# Editing a nanobody against a CbiX/SirB domain protein

The target was a CbiX/SirB N-terminal domain-containing protein from Gammaproteobacteria. The site lay mainly along a helix, the following loop and a strand, and the binder was a 117-residue nanobody.

Target sequence: MKSLVIVAHGSRRQASNEEVKVLAAKVEQHLPSGFSGVKVAFLELASPSIEATIDACYEEGASEVVVLPYFLSEGTHVAKDVPSEVGKAMDKWPDKKIDIVPHIGSLDSMIDLILSVCTTAD

Starting nanobody, numbered sequentially rather than by an antibody scheme: EVQLVESGGGLVQTGGSLRLSCTASGSISSFFTMGWYRQVPGTQYELVAGIRSDGTIKYEDSVKGRFTISRDNAKNTLYLQMNSLKPEDTGMYYCAGRKLRNGYSSWGQGTQVTVSS

Co-folded model of the target and the binder:
Amino acid sequence: MKSLVIVAHGSRRQASNEEVKVLAAKVEQHLPSGFSGVKVAFLELASPSIEATIDACYEEGASEVVVLPYFLSEGTHVAKDVPSEVGKAMDKWPDKKIDIVPHIGSLDSMIDLILSVCTTAD
Amino acid sequence: EVQLVESGGGLVQTGGSLRLSCTASGSISSFFTMGWYRQVPGTQYELVAGIRSDGTIKYEDSVKGRFTISRDNAKNTLYLQMNSLKPEDTGMYYCAGRKLRNGYSSWGQGTQVTVSS
């Protein structure tokens, strides 16, 4: 079974971190076959960390982790920091599958999402 | 689908040295991380030494100062220089590499290291 880990930057403003957690809970309600859960990890300023979250996934019985960087653009955090933190888990779990997928801002579906603002008649 | 083949294991006396090599069938520069692992009998693999594509190196505490990991991208080879060997270093040593995408580690078949008193 696969676990999805949504990675956000983290914020001292707790409402920001809670917004990501609420999103993750909604995503979990619609998971396709093969996924057993969604977790949220933060790069900094909030708990849990990326490494701790991936550890928890495997300790709970996941065979695969899919890491989604929840960032709009490919800055240093996407290009360097997230891979660096995931690498710590890769070293610890060499027999478990981990993928870092493209950051959310790069997905083709982002185009449709943005355009939906243009077509909302209300 | 990169194949990894280890060599350089063997029997050595306490205090001796060995150099392990891991030769890849393709480019090792495509790996985000590579490492040497040893299997504790009846348990999971333990990272002995790891190296990332950016040159970051990590060692298990018990081997720091005695072992040196290095790589030669032109020869597609990962090395582990093992000095001041102890009986506790005895085990099957595996080379593994992982790309940032494509999820799974590529594993070698392992090479036996035996350190006699």

All structures and outcomes here were computed, and none was verified by experiment. Each variant was compared with the parent sequence, the best design up to that point, and its edits were kept only if it did better.

## Isoleucine in place of Thr33, tyrosine in place of Arg52, threonine in place of Ile57

With these edits, predicted binding went down sharply. In the parent sequence, Thr33 in CDR1 hydrogen-bonded to target Asp91 and Arg52 in CDR2 formed a salt bridge with it, while Ile57 made no steady contact. The variant could not be placed reliably, perhaps partly because isoleucine offered the acid no polar partner.

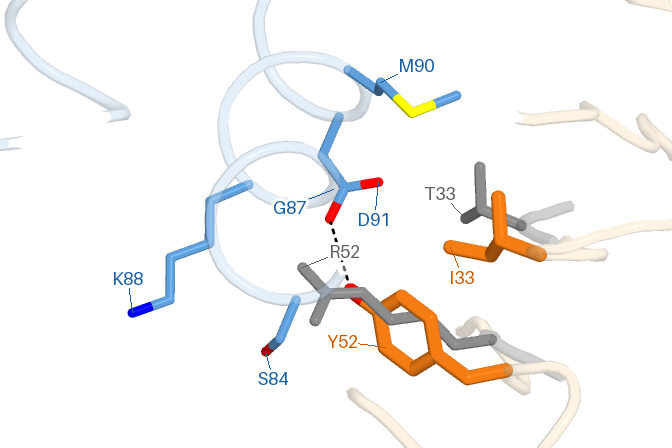
Tyrosine in place of Arg52 and isoleucine in place of Thr33 (old side chains gray, new orange), near target Ser84, Met90 and Asp91 (blue). In every panel, a dashed line is a polar contact in that particular model; a bond that most other predictions lack is treated as absent in the text.

## Isoleucine in place of Thr33 and Arg98, lysine in place of Ser105

In the model, these edits left the nanobody far worse at binding, with no dependable pose. Arg98 in CDR3 had hydrogen-bonded to the target's loop backbone at Trp93, Pro94 and Lys96, and Ser105 to that same proline. An isoleucine side chain cannot donate such bonds, a plausible contributor.

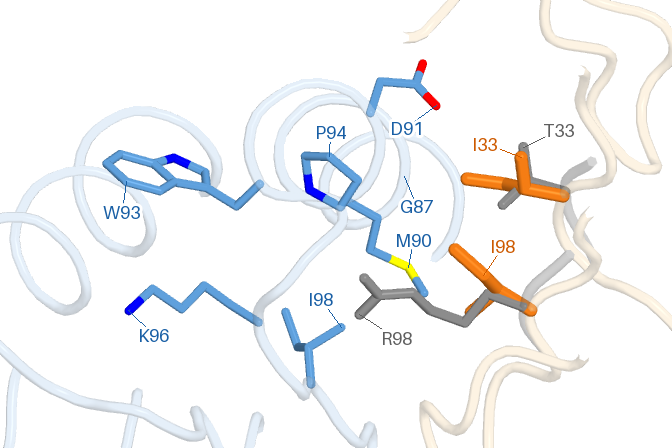
Isoleucine in place of Arg98 and Thr33, near target Met90, Asp91 and Pro94.

## Tyrosine in place of Arg52, arginine in place of Lys99, leucine in place of Tyr104

This combination was worth a look, because it improved predicted binding. Tyr52 traded the salt bridge to target Asp91 for a hydrogen bond and lay along the target helix at Ser84, Gly87 and Lys88, where the glycine probably left room for a ring. Arg99 made no steady contact, and Leu104 still touched target Lys97. Tyr52 seemed the likeliest contributor, though it was not tested alone. This variant became the parent sequence.

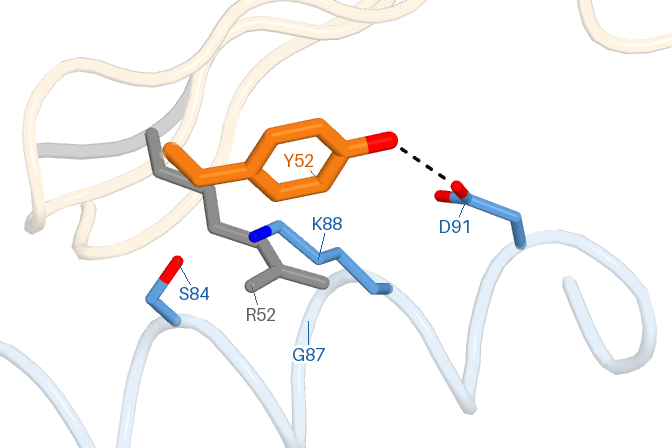
Tyrosine in place of Arg52, with the old binder overlaid on the new pose, near target Ser84, Gly87, Lys88 and Asp91.

## Threonine in place of Tyr52, glutamate in place of Ser53, tryptophan in place of Leu100

As a result of these edits, much predicted affinity was lost, and no convincing complex emerged. Threonine probably covered less of the helix than Tyr52. Larger residues may also have fitted poorly where Ser53 had bonded to the backbone of target Lys80 and Ser84, and where Leu100 had rested against target Pro83 and Ile100.

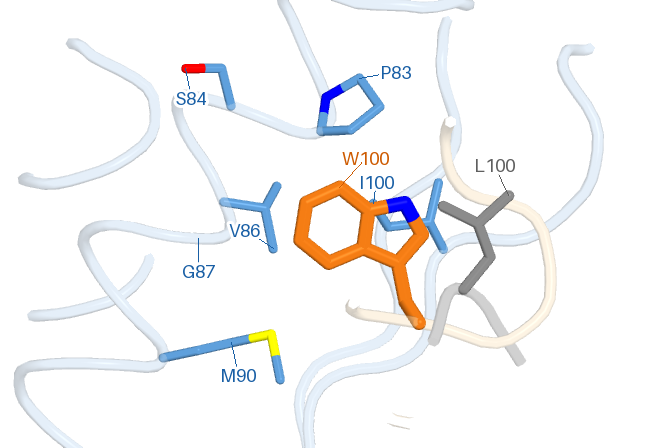
Tryptophan in place of Leu100, near target Pro83, Val86 and Ile100.

## Arginine in place of Lys58, proline in place of Leu100, tyrosine in place of Leu104

When these edits entered the parent sequence, predicted binding improved. Lys58 had paired with target Asp91, whereas Arg58 formed a salt bridge with target Glu51 and lay against target Lys88. Pro100 lost leucine's packing but kept the backbone hydrogen bond to target Ile100, possibly stiffening CDR3. The restored Tyr104 touched target Lys96 as well as Lys97. The edits' shares could not be separated, and all passed into the new parent sequence.

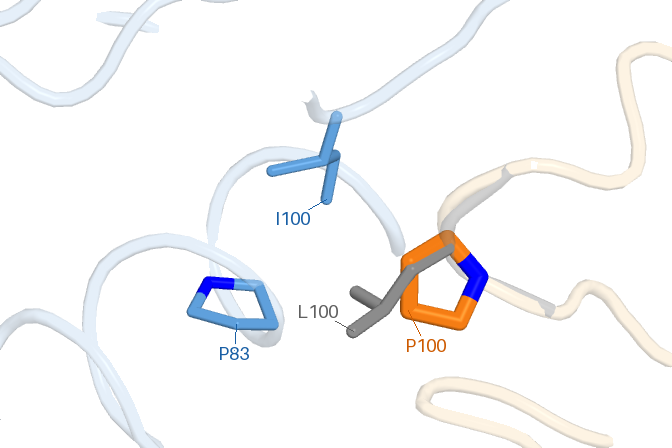
Proline in place of Leu100, near target Pro83 and Ile100.

## Phenylalanine in place of Tyr52, tyrosine in place of Ser53, glutamate in place of Asp54

Modelled binding after these edits deteriorated greatly, leaving the pose uncertain. Phenylalanine lacked the hydroxyl that had bonded to target Asp91. The other edits enlarged short polar residues, which may have disrupted Ser53's bonds to the target backbone and Asp54's links to target Ser84 and Lys88.

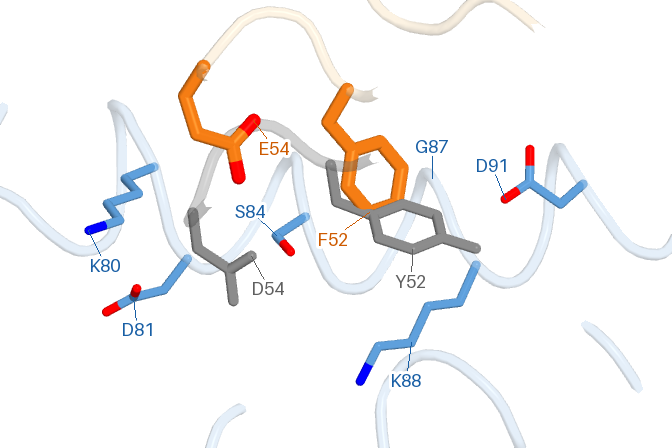
Phenylalanine in place of Tyr52 and glutamate in place of Asp54, near target Ser84, Lys88 and Asp91.

## Leucine in place of Phe32, tryptophan in place of Tyr52, isoleucine in place of Arg98

Making these edits sent predicted binding far down. Phe32 had covered a nonpolar patch of target Pro83, Val86, Gly87 and Ile100, while Tyr52 and Arg98 had hydrogen-bonded to the helix and loop. Without a reliable pose, the loss could not be traced to any one edit.

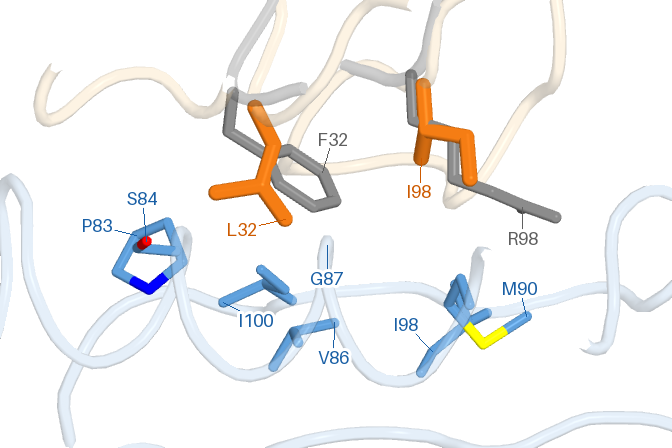
Isoleucine in place of Arg98 and leucine in place of Phe32, overlaid on the earlier pose, near target Pro83, Met90 and Ile100.

## Arginine in place of Tyr52, glycine in place of Pro100, tyrosine in place of Arg101

In the model, this set appeared to make binding much worse. The pose shifted: Arg52 regained its salt bridge to target Asp91, Gly100 made no steady contact, and Tyr101 took over the backbone bond to target Ile100. Phe32 lost touch with target Val86 and Ile100. Glycine's flexibility may have encouraged the slip.

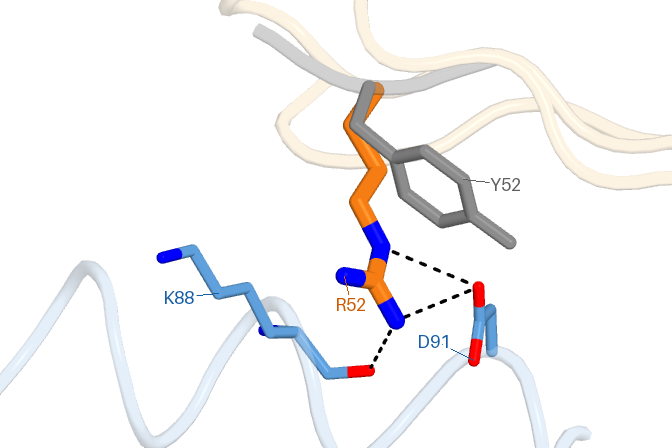
Arginine in place of Tyr52, with the old binder overlaid on the new pose, near target Lys88 and Asp91.

## Methionine in place of Thr33, phenylalanine in place of Tyr52, arginine in place of Tyr104

These edits were notable for severely impairing predicted binding, and no pose was trustworthy. Besides the loss of Tyr52's hydroxyl, methionine may have crowded target Gly87, which Thr33 had touched. Arginine also brought positive charge where Tyr104 had met target Lys96 and Lys97.

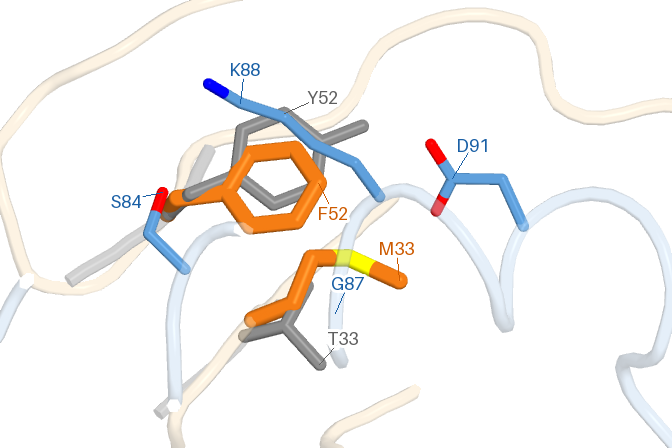
Phenylalanine in place of Tyr52 and methionine in place of Thr33, overlaid on the earlier pose, near target Gly87 and Asp91.

## Aspartate in place of Ser53, asparagine in place of Arg58, glutamate in place of Arg98

These edits cost much of the predicted affinity and left the complex unresolved. Ser53 and Arg98 had bonded to the target backbone, whose carbonyl oxygens would probably repel acids. Neutral asparagine could not keep the salt bridge to target Glu51.

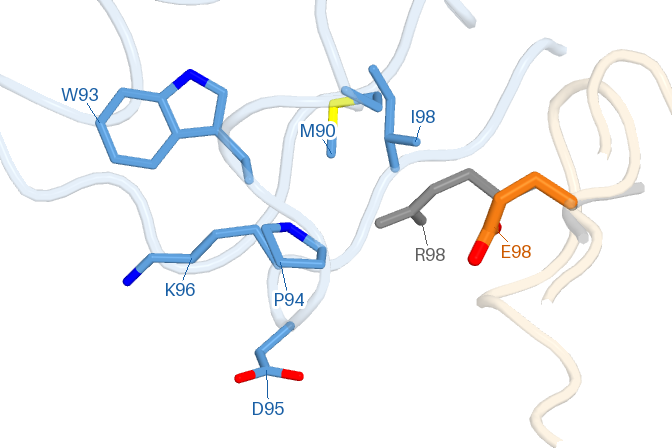
Glutamate in place of Arg98, overlaid on the earlier pose, near target Trp93, Pro94 and Lys96.

## Lysine in place of Arg58, glutamine in place of Arg98, leucine in place of Tyr104

When these edits were introduced, computed binding declined steeply. Lys58 switched from target Glu51 to Asp91, and Leu104 lost contact with target Lys96. Gln98 only grazed the target and lost arginine's loop hydrogen bonds, suggesting that polarity without reach or charge was insufficient there.

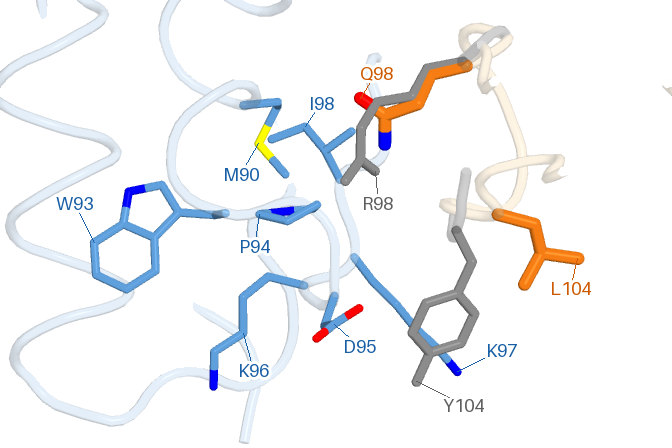
Glutamine in place of Arg98 and leucine in place of Tyr104, near target Met90, Lys96 and Lys97.

## Tyrosine in place of Phe32, lysine in place of Arg58, tryptophan in place of Arg98

Predicted binding after these edits deteriorated markedly. Tyr32 kept only Pro83 of the target's nonpolar patch, and Lys58 again paired with target Asp91. Trp98 left the loop for target Val86, Ile98 and Ile100, but its new contacts apparently did not offset the combined losses.

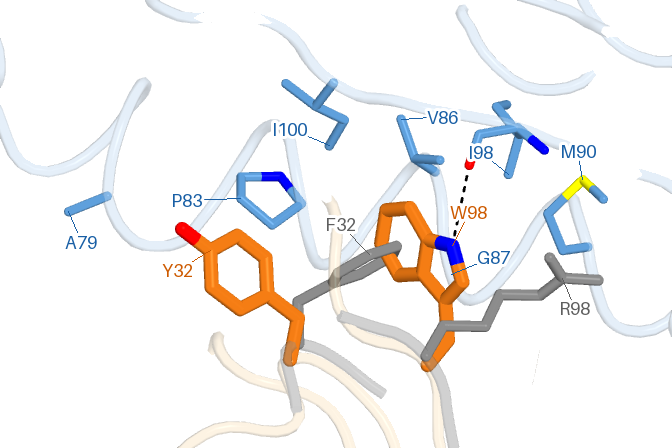
Tryptophan in place of Arg98 and tyrosine in place of Phe32, near target Pro83, Val86 and Ile98.

## Isoleucine in place of Thr33, tryptophan in place of Tyr52, lysine in place of Arg58

With these edits, expected binding fell a long way, and the model found no clear placement. Thr33 and Tyr52 had both sat against target Gly87, so bulkier replacements may have held the helix away. Arg58's bridge to target Glu51 was probably lost too.

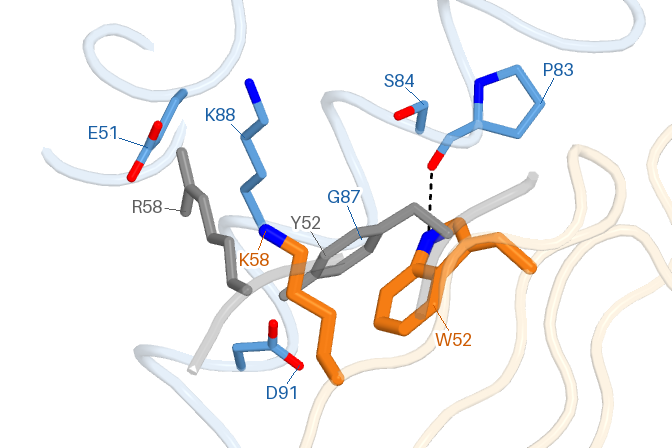
Tryptophan in place of Tyr52 and lysine in place of Arg58, near target Glu51, Gly87 and Asp91.

## Isoleucine in place of Phe32, lysine in place of Arg58, phenylalanine in place of Arg101

In the model, these edits left a far poorer binder. Phe101 extended arginine's contact with target Val101 to the flanking Ile100 and Pro102. However, Ile32 reached only target Pro83, and Lys58 exchanged target Glu51 for Asp91, changes that may have outweighed the added packing.

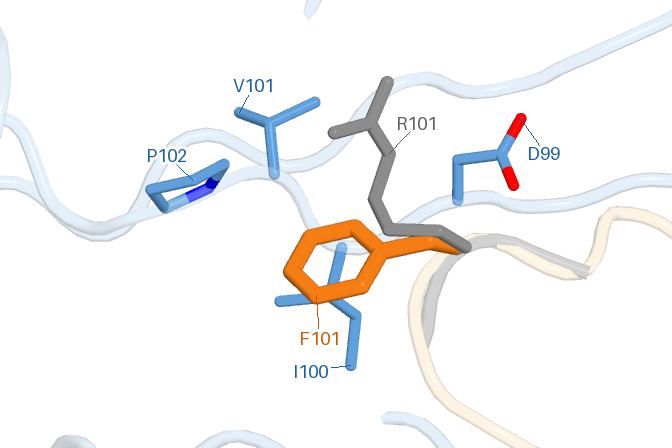
Phenylalanine in place of Arg101, near target Ile100, Val101 and Pro102.

## Tryptophan in place of Phe32, arginine in place of Tyr52, glycine in place of Arg101

This set deserved attention because it greatly impaired predicted binding, giving no credible pose. Tryptophan may have been too large for Phe32's patch. The other edits removed the ring lying on the target helix and the side chain touching target Val101.

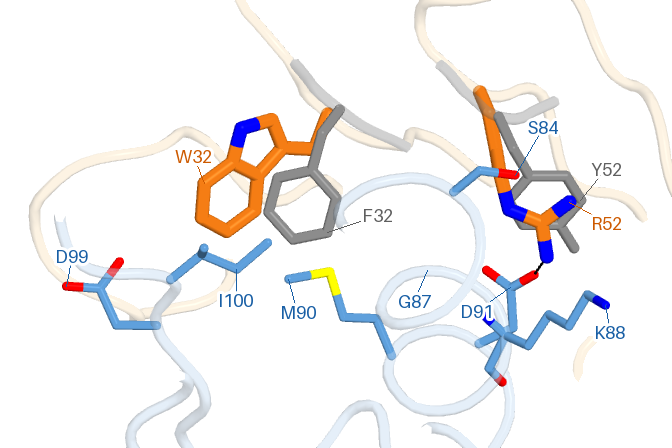
Arginine in place of Tyr52 and tryptophan in place of Phe32, near target Gly87, Asp91 and Ile100.

## Tyrosine in place of Phe32 and Arg58, histidine in place of Tyr52

As a result of these edits, predicted affinity dropped heavily, and the nanobody's position was uncertain. Tyr32 added a hydroxyl at a nonpolar patch, histidine offered the helix a smaller ring, and Tyr58 lacked the charge to pair with target Glu51. Any of these could have contributed.

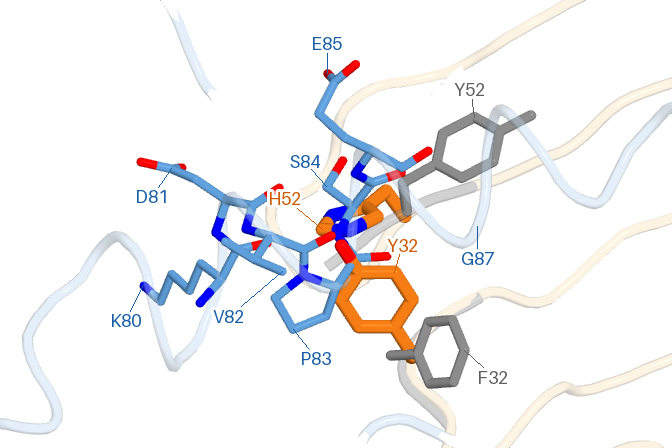
Tyrosine in place of Phe32 and histidine in place of Tyr52, overlaid on the earlier pose, near target Pro83, Ser84 and Gly87.

## The best design and what the predictions favored

The fifth variant was best overall: EVQLVESGGGLVQTGGSLRLSCTASGSISSFFTMGWYRQVPGTQYELVAGIYSDGTIRYEDSVKGRFTISRDNAKNTLYLQMNSLKPEDTGMYYCAGRRPRNGYSSWGQGTQVTVSS

It carried tyrosine in place of Arg52, arginine in place of Lys58 and Lys99, and proline in place of Leu100, and was predicted to bind far better than the starting nanobody.

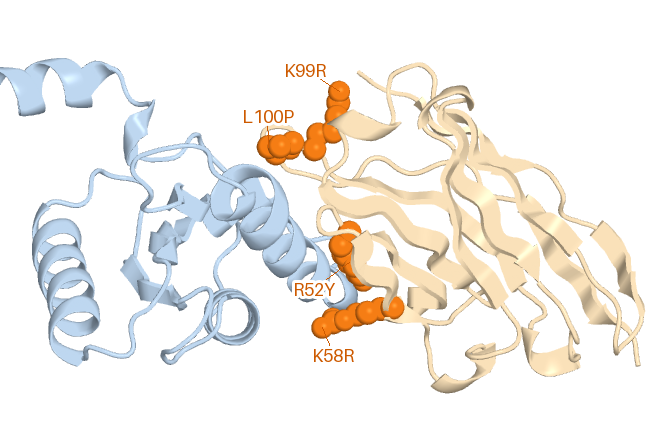
The final complex, with the target pale blue, the binder pale orange and side chains differing from the start as orange spheres.

Because edits always came in groups, preferences at single positions remained inferences. Along the target helix, the predictions favored phenylalanine at binder position 32 for the nonpolar patch, and tyrosine at 52 to combine flat packing with a hydrogen bond to target Asp91. Around these, they favored short polar residues at binder positions 33, 53 and 54, and arginine at 58 to reach target Glu51.

In CDR3, they favored Arg98 as a long hydrogen-bond donor to the target loop, Pro100 and Gly103 pairing with the target strand through their backbones, and Tyr104 against the target's lysines. They disfavored combinations that replaced the binder's Phe32 or Arg98, removed Tyr52, enlarged Thr33 or Ser53, or brought acids up to the target backbone.